Engineer: The target is a sporulation protein from Bacillales, possibly one domain of it: MKKRLLLMNAFSLILLSGCSDDGKVTDSDLALLKTTHPPAVLIDKNTKENLDLVQNIEHDVEKMKELYDVAVVKSNGDTLVAYKVKHLQRFHMKKIEKNMTKMLEEKYPDENFIVSSDYKIFIEAVELQEKMKNPDFTDKKAKKKLDKIIKLKNEMT

The starting design is an 86-residue minibinder: LTEQERQLLQIAENFEMVYMGYMESAGNLGRELRKAQNNDFEPDEAMDEPERQFRIRVLERFVRENRQTYDQEMRDLREARERVLA

Computed backbone of the complex, before any changes:
Amino acid sequence: MKKRLLLMNAFSLILLSGCSDDGKVTDSDLALLKTTHPPAVLIDKNTKENLDLVQNIEHDVEKMKELYDVAVVKSNGDTLVAYKVKHLQRFHMKKIEKNMTKMLEEKYPDENFIVSSDYKIFIEAVELQEKMKNPDFTDKKAKKKLDKIIKLKNEMT
Amino acid sequence: LTEQERQLLQIAENFEMVYMGYMESAGNLGRELRKAQNNDFEPDEAMDEPERQFRIRVLERFVRENRQTYDQEMRDLREARERVLA
Repeated sequence: MKKRLLLMNAFSLILLSGCSDDGKVTDSDLALLKTTHPPAVLIDKNTKENLDLVQNIEHDVEKMKELYDVAVVKSNGDTLVAYKVKHLQRFHMKKIEKNMTKMLEEKYPDENFIVSSDYKIFIEAVELQEKMKNPDFTDKKAKKKLDKIIKLKNEMT
Repeated sequence: LTEQERQLLQIAENFEMVYMGYMESAGNLGRELRKAQNNDFEPDEAMDEPERQFRIRVLERFVRENRQTYDQEMRDLREARERVLA
């Protein structure tokens, strides 16, 4: 027991003190921070292909070091990617949005992406993901809610 | 300026940016949380009681996450400063 505790403490110190000589936060640290948010959800057409697709989209966005949270909601026609940038990055939101949109459109050219860093859109996206955990919340209701979120985003621009 | 001085100036600027970003986000979330707690929604935002309670729980989570992210970014900046000063 004591040797296992010492190894865990030494491992933590190595991660904190020596993992990045240039001061960068590692990908493993970002993955730990991001595992507490709701997973990407799929409205309608619950095929293996669509499940893999929405999970891959979430994974690619989660790799972006400028973000601390992501909410992905895919329907047959539209894919909402709502995100929060780190406080350090708040003056780069337009550049981050442009880079994210370019990456997503290049990698998934058949998908229609709606990306937003707006905190109200993020609240709505997370609420939709959580409501979809209830089996009484139908795909029809989820699609209507998603369309309202997209309309809200468009009215803010 | 020396490279060390340049790095320290950038770190100082980053401390200010993290603080200002946190305060802005905390203000926005605080207003939304108070609106939900007080049931002070505009007519086009109105929601039933279960939905309002759900919104409150989501917003309380976001308030906690906002602080956790702030604390982590501040830790990272303190560690970066220590490395420059070493």

How does it sit?

Analyst: All the structures and binding effects here are computed, not measured. Two binder helices meet the target. Helix 1 lies against the target's H87, L88, F91 and Y119 and forms a salt bridge with its R90. Helix 2 runs along the target's F122 to K131 stretch, passes its Y68 and reaches its K86, H87 and L88.

Engineer: What does the first trial, N28Q+Y70E, do?

Analyst: It ranks lower than the start. On helix 1, Q28 keeps little of the asparagine's contact with target Y119, while position 70 on helix 2 only grazes target H87 with either side chain. The binder shifts, and neither substitution can be blamed alone.

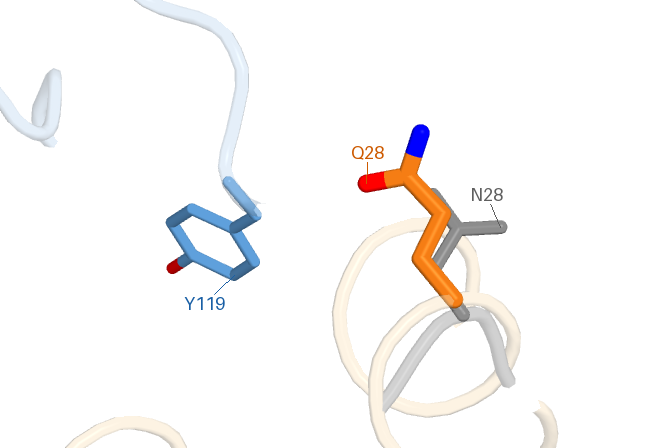
N28Q near target Y119, with the old binder overlaid on the new pose, the old side chain gray, the new orange and target residues blue. Only one of the repeated predictions is pictured each time, with dashes for its possible hydrogen bonds; the text follows the consensus of the predictions, so the two can differ.

Engineer: And T69S, on helix 2?

Analyst: The ranking is essentially unchanged. Serine lacks threonine's methyl group but still rests on target Y68, and it adds a hydrogen bond to target H87 without evident benefit.

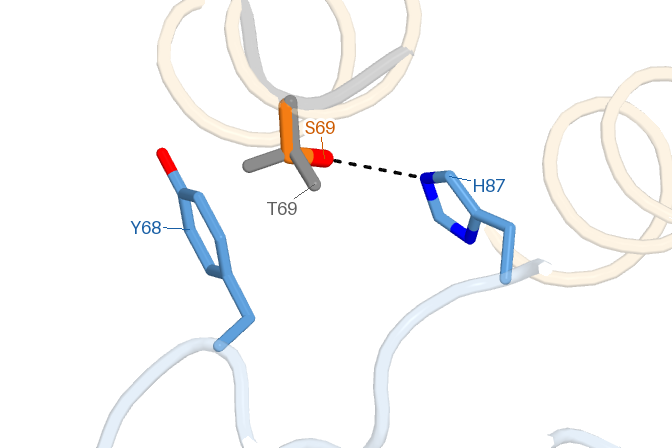
T69S with target Y68 and H87, the old binder overlaid on the new pose.

Engineer: What about E51K+D76W, on the same helix?

Analyst: The predicted effect is negative. E51 forms a salt bridge with target K131, whereas K51 puts positive charges together, a plausible cost. W76 only brushes target S28 from a previously unengaged position, though it could also contribute.

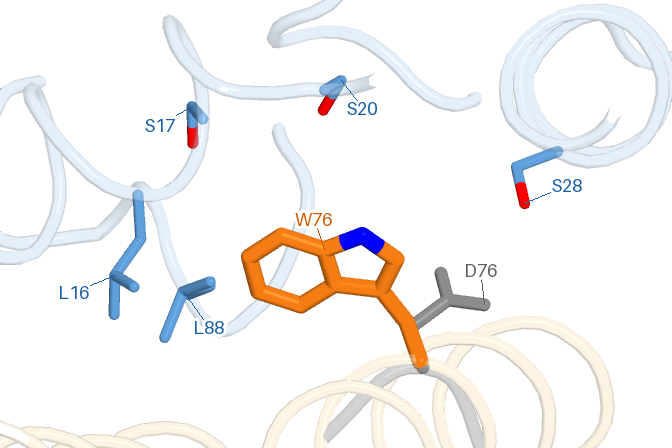
D76W with target S28, L88 and nearby residues, the old binder overlaid on the new pose.

Engineer: How does N28G+T69Y fare?

Analyst: It underperforms in silico. G28 gives up most of the contact with target Y119, while Y69 lies against target Y68 as threonine does. Glycine may also destabilize helix 1, but the pairing leaves the cause open.

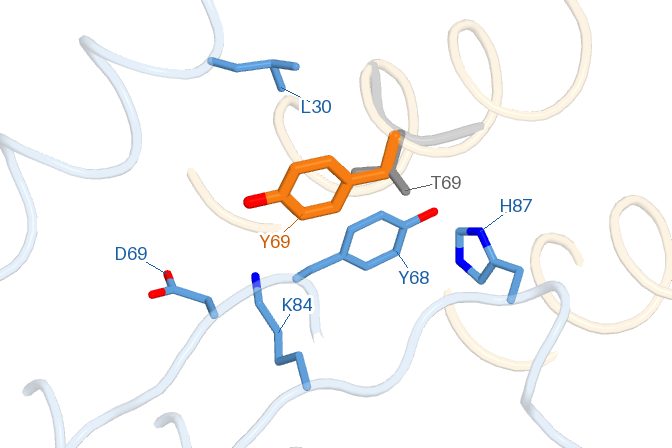
T69Y with target Y68, D69 and H87, the old binder overlaid on the new pose.

Engineer: What happens with F62Y+E73Q, on helix 2?

Analyst: The modelled interface deteriorates sharply. F62 sits on the target's hydrophobic F122, I123 and V126, and the more polar tyrosine loses I123. E73 hydrogen-bonds to the backbone of target H87 and L88, whereas Q73 leaves for target L30. Either loss could matter.

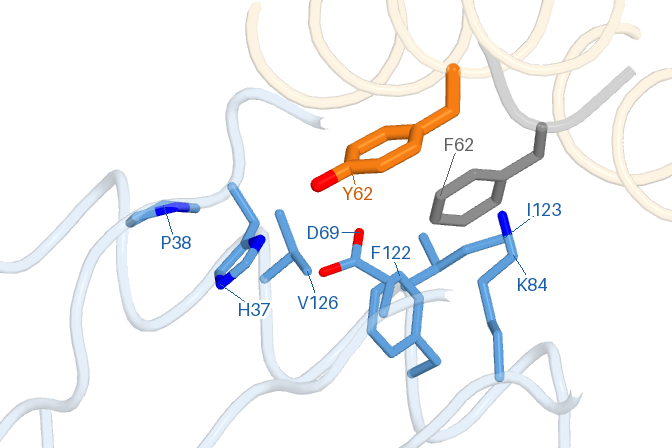
F62Y with target F122, I123, V126 and their neighbours.

Engineer: And F62R+E73R?

Analyst: This variant is far less likely to bind, by the model. No reliable placement emerges, so its contacts are unknown. Presumably a charge suits the hydrophobic patch poorly, and arginine cannot accept hydrogen bonds from the backbone as glutamate does.

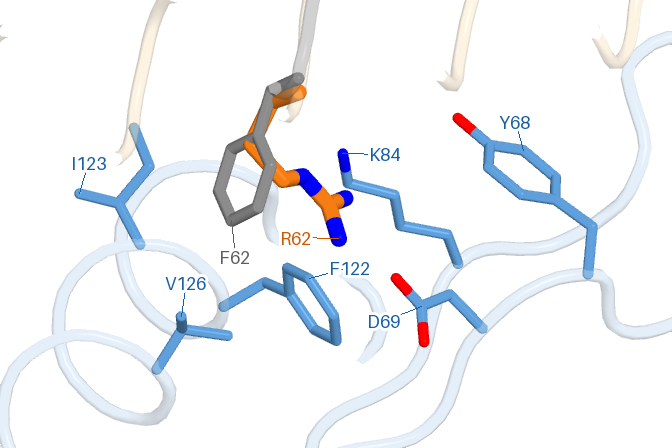
F62R superimposed on the earlier design's pose, near target F122, I123 and V126.

Engineer: What does R55K+Y70Q do on helix 2?

Analyst: It ranks lower. K55 keeps arginine's salt bridges to target E124 and E127 but loses contact with target I123. Position 70 still only skims target H87. These small differences do not clearly explain the drop.

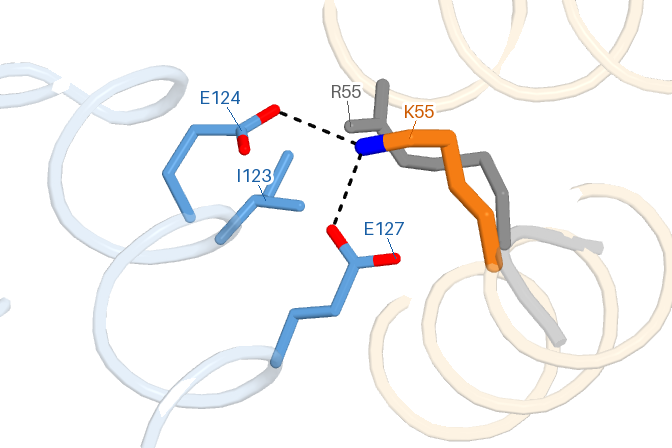
R55K with target I123, E124 and E127.

Engineer: And M20W+R55F, with one substitution on each helix?

Analyst: It underperforms badly in silico, and its position on the target is uncertain. Phenylalanine cannot replace R55's salt bridges, a likely cost. M20 hardly reaches target R90, but a bulky tryptophan there might interfere too.

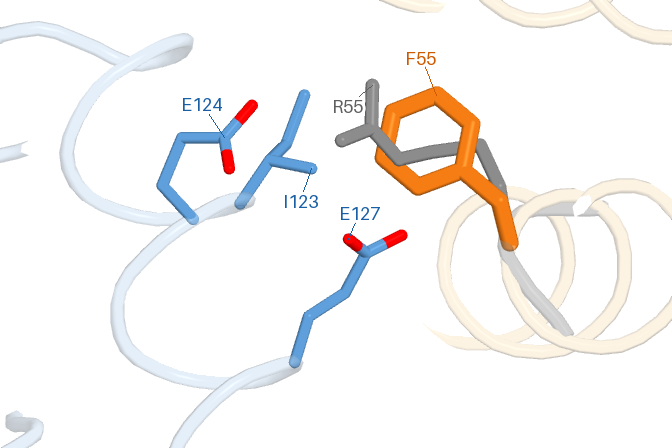
R55F superimposed on the earlier design's pose, near target I123, E124 and E127.

Engineer: What about E79I, late in helix 2?

Analyst: The predicted effect is neutral. Neither side chain makes lasting contact with the target. The binder shifts so that its E65 hydrogen-bonds to target H37, with no net gain.

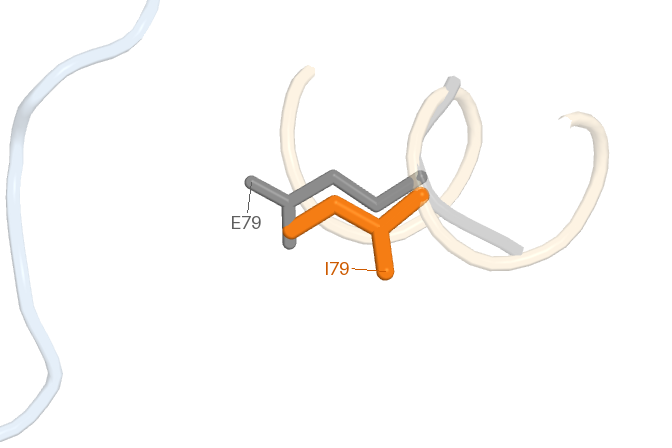
E79I, the old binder overlaid on the new pose, with no target residue close enough to draw.

Engineer: How does S25N+V58N compare?

Analyst: The modelled interface deteriorates. On helix 1, position 25 trades a glancing contact with target H87 for a fuller one with Y119. On helix 2, position 58 stays at the fringe of target V126 and E127. Binder N28 loses target Y119, and binder R55 and L59 lose target I123. Polar N58 may suit this partly hydrophobic surface poorly, though its effect is not isolated.

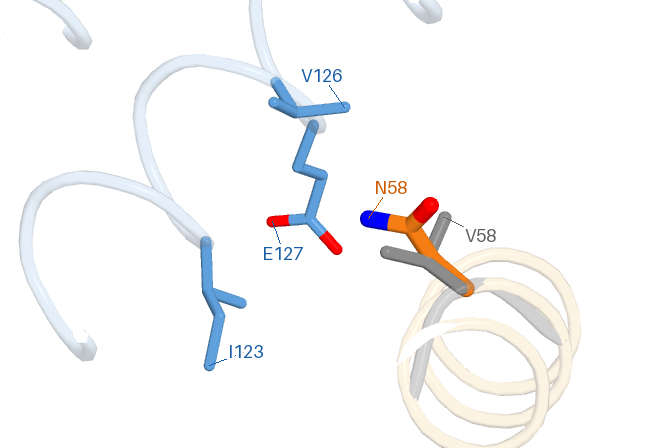
V58N with target I123, V126 and E127, the old binder overlaid on the new pose.

Engineer: And N66Y, on helix 2?

Analyst: It is less likely to bind, by the model. Asparagine's side chain hydrogen-bonds to target H87. Tyrosine leans on target K84 and H87 but bonds to H87 only through its backbone, which suggests that extra bulk does not replace a side-chain hydrogen bond here.

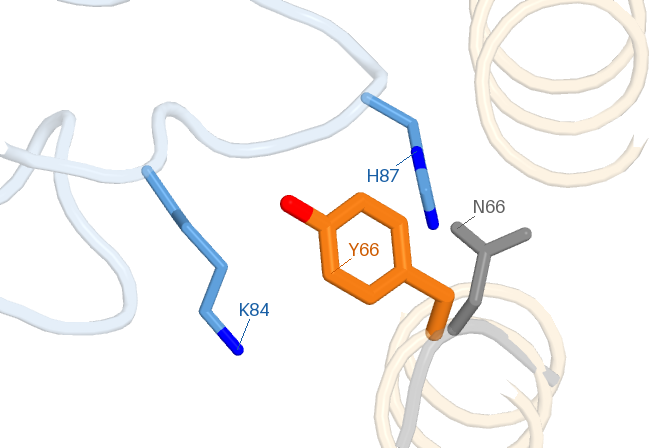
N66Y with target K84 and H87, the old binder overlaid on the new pose.

Engineer: What does R55G do alone?

Analyst: The predicted effect is strongly negative, with no dependable pose. Glycine removes the side chain that pairs with target E124 and E127, and it may loosen the helix as well. This single substitution shows that position 55 matters to the prediction.

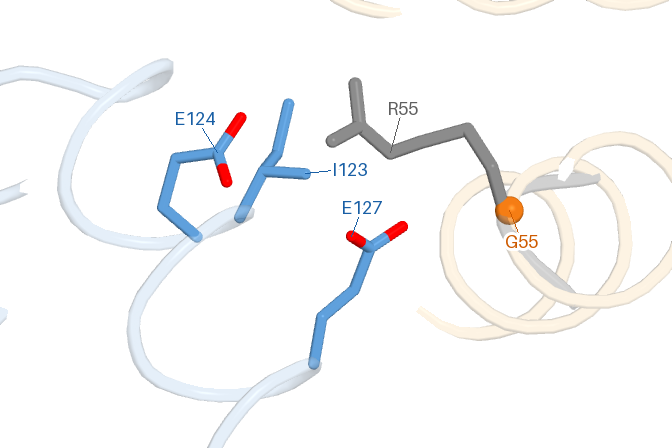
R55G superimposed on the earlier design's pose, near target I123, E124 and E127.

Engineer: And F54L+E73L, both on helix 2?

Analyst: It ranks far lower and cannot be placed with confidence. Leucine may cover target E127 and E130 less well than F54's ring, and it cannot make E73's hydrogen bonds to the target backbone. The start remains the best design so far.

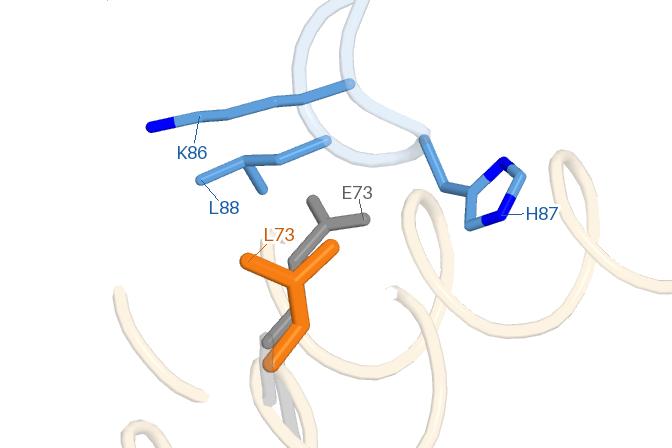
E73L superimposed on the earlier design's pose, near target K86, H87 and L88.

Engineer: What about L29F, on helix 1?

Analyst: The modelled interface improves. Leucine has no stable contact, whereas phenylalanine reaches target K84, Y119 and I123, probably filling space that leucine leaves open. As the binder shifts, its E32 gains contact with target I123 and its R55 loses it. L29F is carried forward in the best design so far.

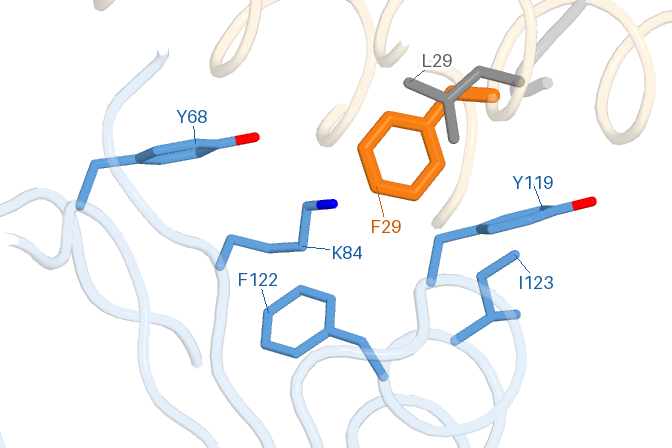
L29F with target Y68, K84, Y119, F122 and I123.

Engineer: On that background, how does N28Y+N66H do?

Analyst: It ranks about level. Y28 stays against target Y119. H66 keeps a backbone hydrogen bond to target H87, while its side chain bonds to target Y68 and K84 instead. Binder E32 loses target Y119 and I123, so gains and losses may cancel. Neither substitution is kept.

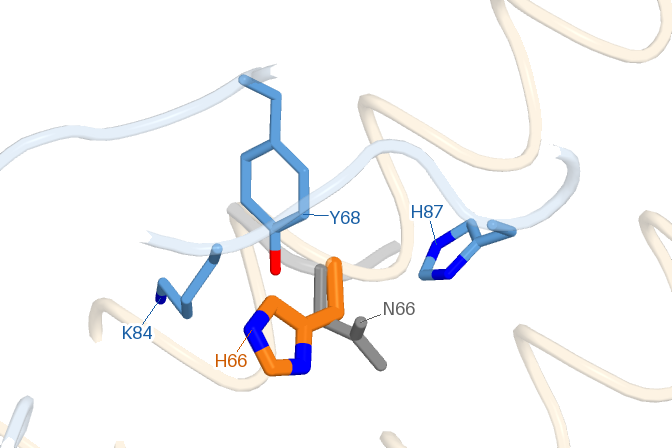
N66H with target Y68, K84 and H87.

Engineer: And N14E+V18E, on helix 1?

Analyst: It is much less likely to bind, by the model. Both original residues lie against target L88. E14 still does, but E18 turns to target H87 and hydrogen-bonds to the L88 backbone. Replacing valine's hydrophobic contact with a charge may be costly, as may placing glutamates one turn apart.

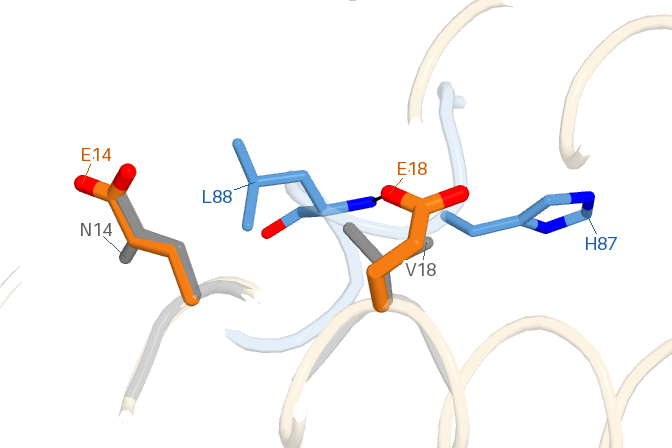
N14E+V18E with target H87 and L88, the old binder overlaid on the new pose.

Engineer: What happens with E51Q+F62I?

Analyst: It outperforms the best design so far in silico, and both substitutions are kept. Q51 exchanges the salt bridge with target K131 for hydrogen bonds to both E127 and K131, so a neutral amide may suit these mixed charges. I62 loses target H37 but retains F122, I123 and V126. Binder F29 also gains target F122, and binder V58 settles against target V126. The credit cannot be divided between the substitutions.

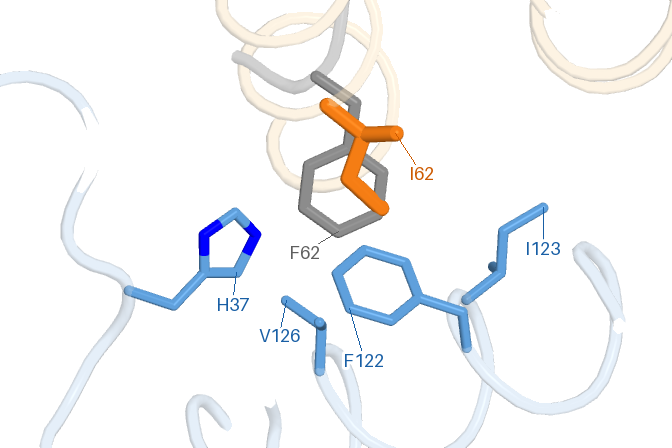
F62I with target H37, F122, I123 and V126.

Engineer: Which design is best overall?

Analyst: The one carrying L29F+E51Q+F62I, which ranks far higher than the start and has a confidently predicted interface: LTEQERQLLQIAENFEMVYMGYMESAGNFGRELRKAQNNDFEPDEAMDEPQRQFRIRVLERIVRENRQTYDQEMRDLREARERVLA

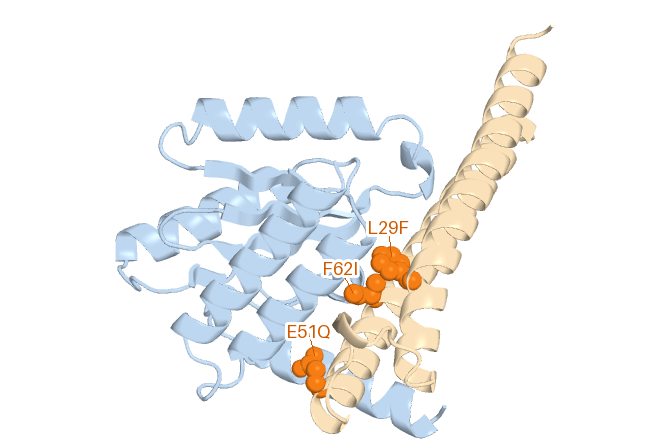
The final complex, with the target pale blue, the binder pale orange and the side chains of L29F+E51Q+F62I as orange spheres.

Engineer: So what does this target want from a binder?

Analyst: The predictions favor hydrophobic cover for the target's Y119, F122, I123 and V126, supplied by an aromatic ring at binder position 29 and by V58, L59 and I62. Binder M17 and V18 cover a second patch at target L88 and F91, and binder F54 lies across target E127, E130 and K131.

Around these patches, they favor matched polar groups: arginine at 55 for target E124 and E127, glutamate at 73 for the backbone of target H87 and L88, and a compact hydrogen-bonding side chain at 66. Glutamine at 51 is favored in combination with I62.

They argue against glycine at 55 and tyrosine at 66. Less certainly, because the evidence comes from paired substitutions, they also argue against replacing E73, putting positive charge at 51 or 62, and adding acidic side chains beside target L88.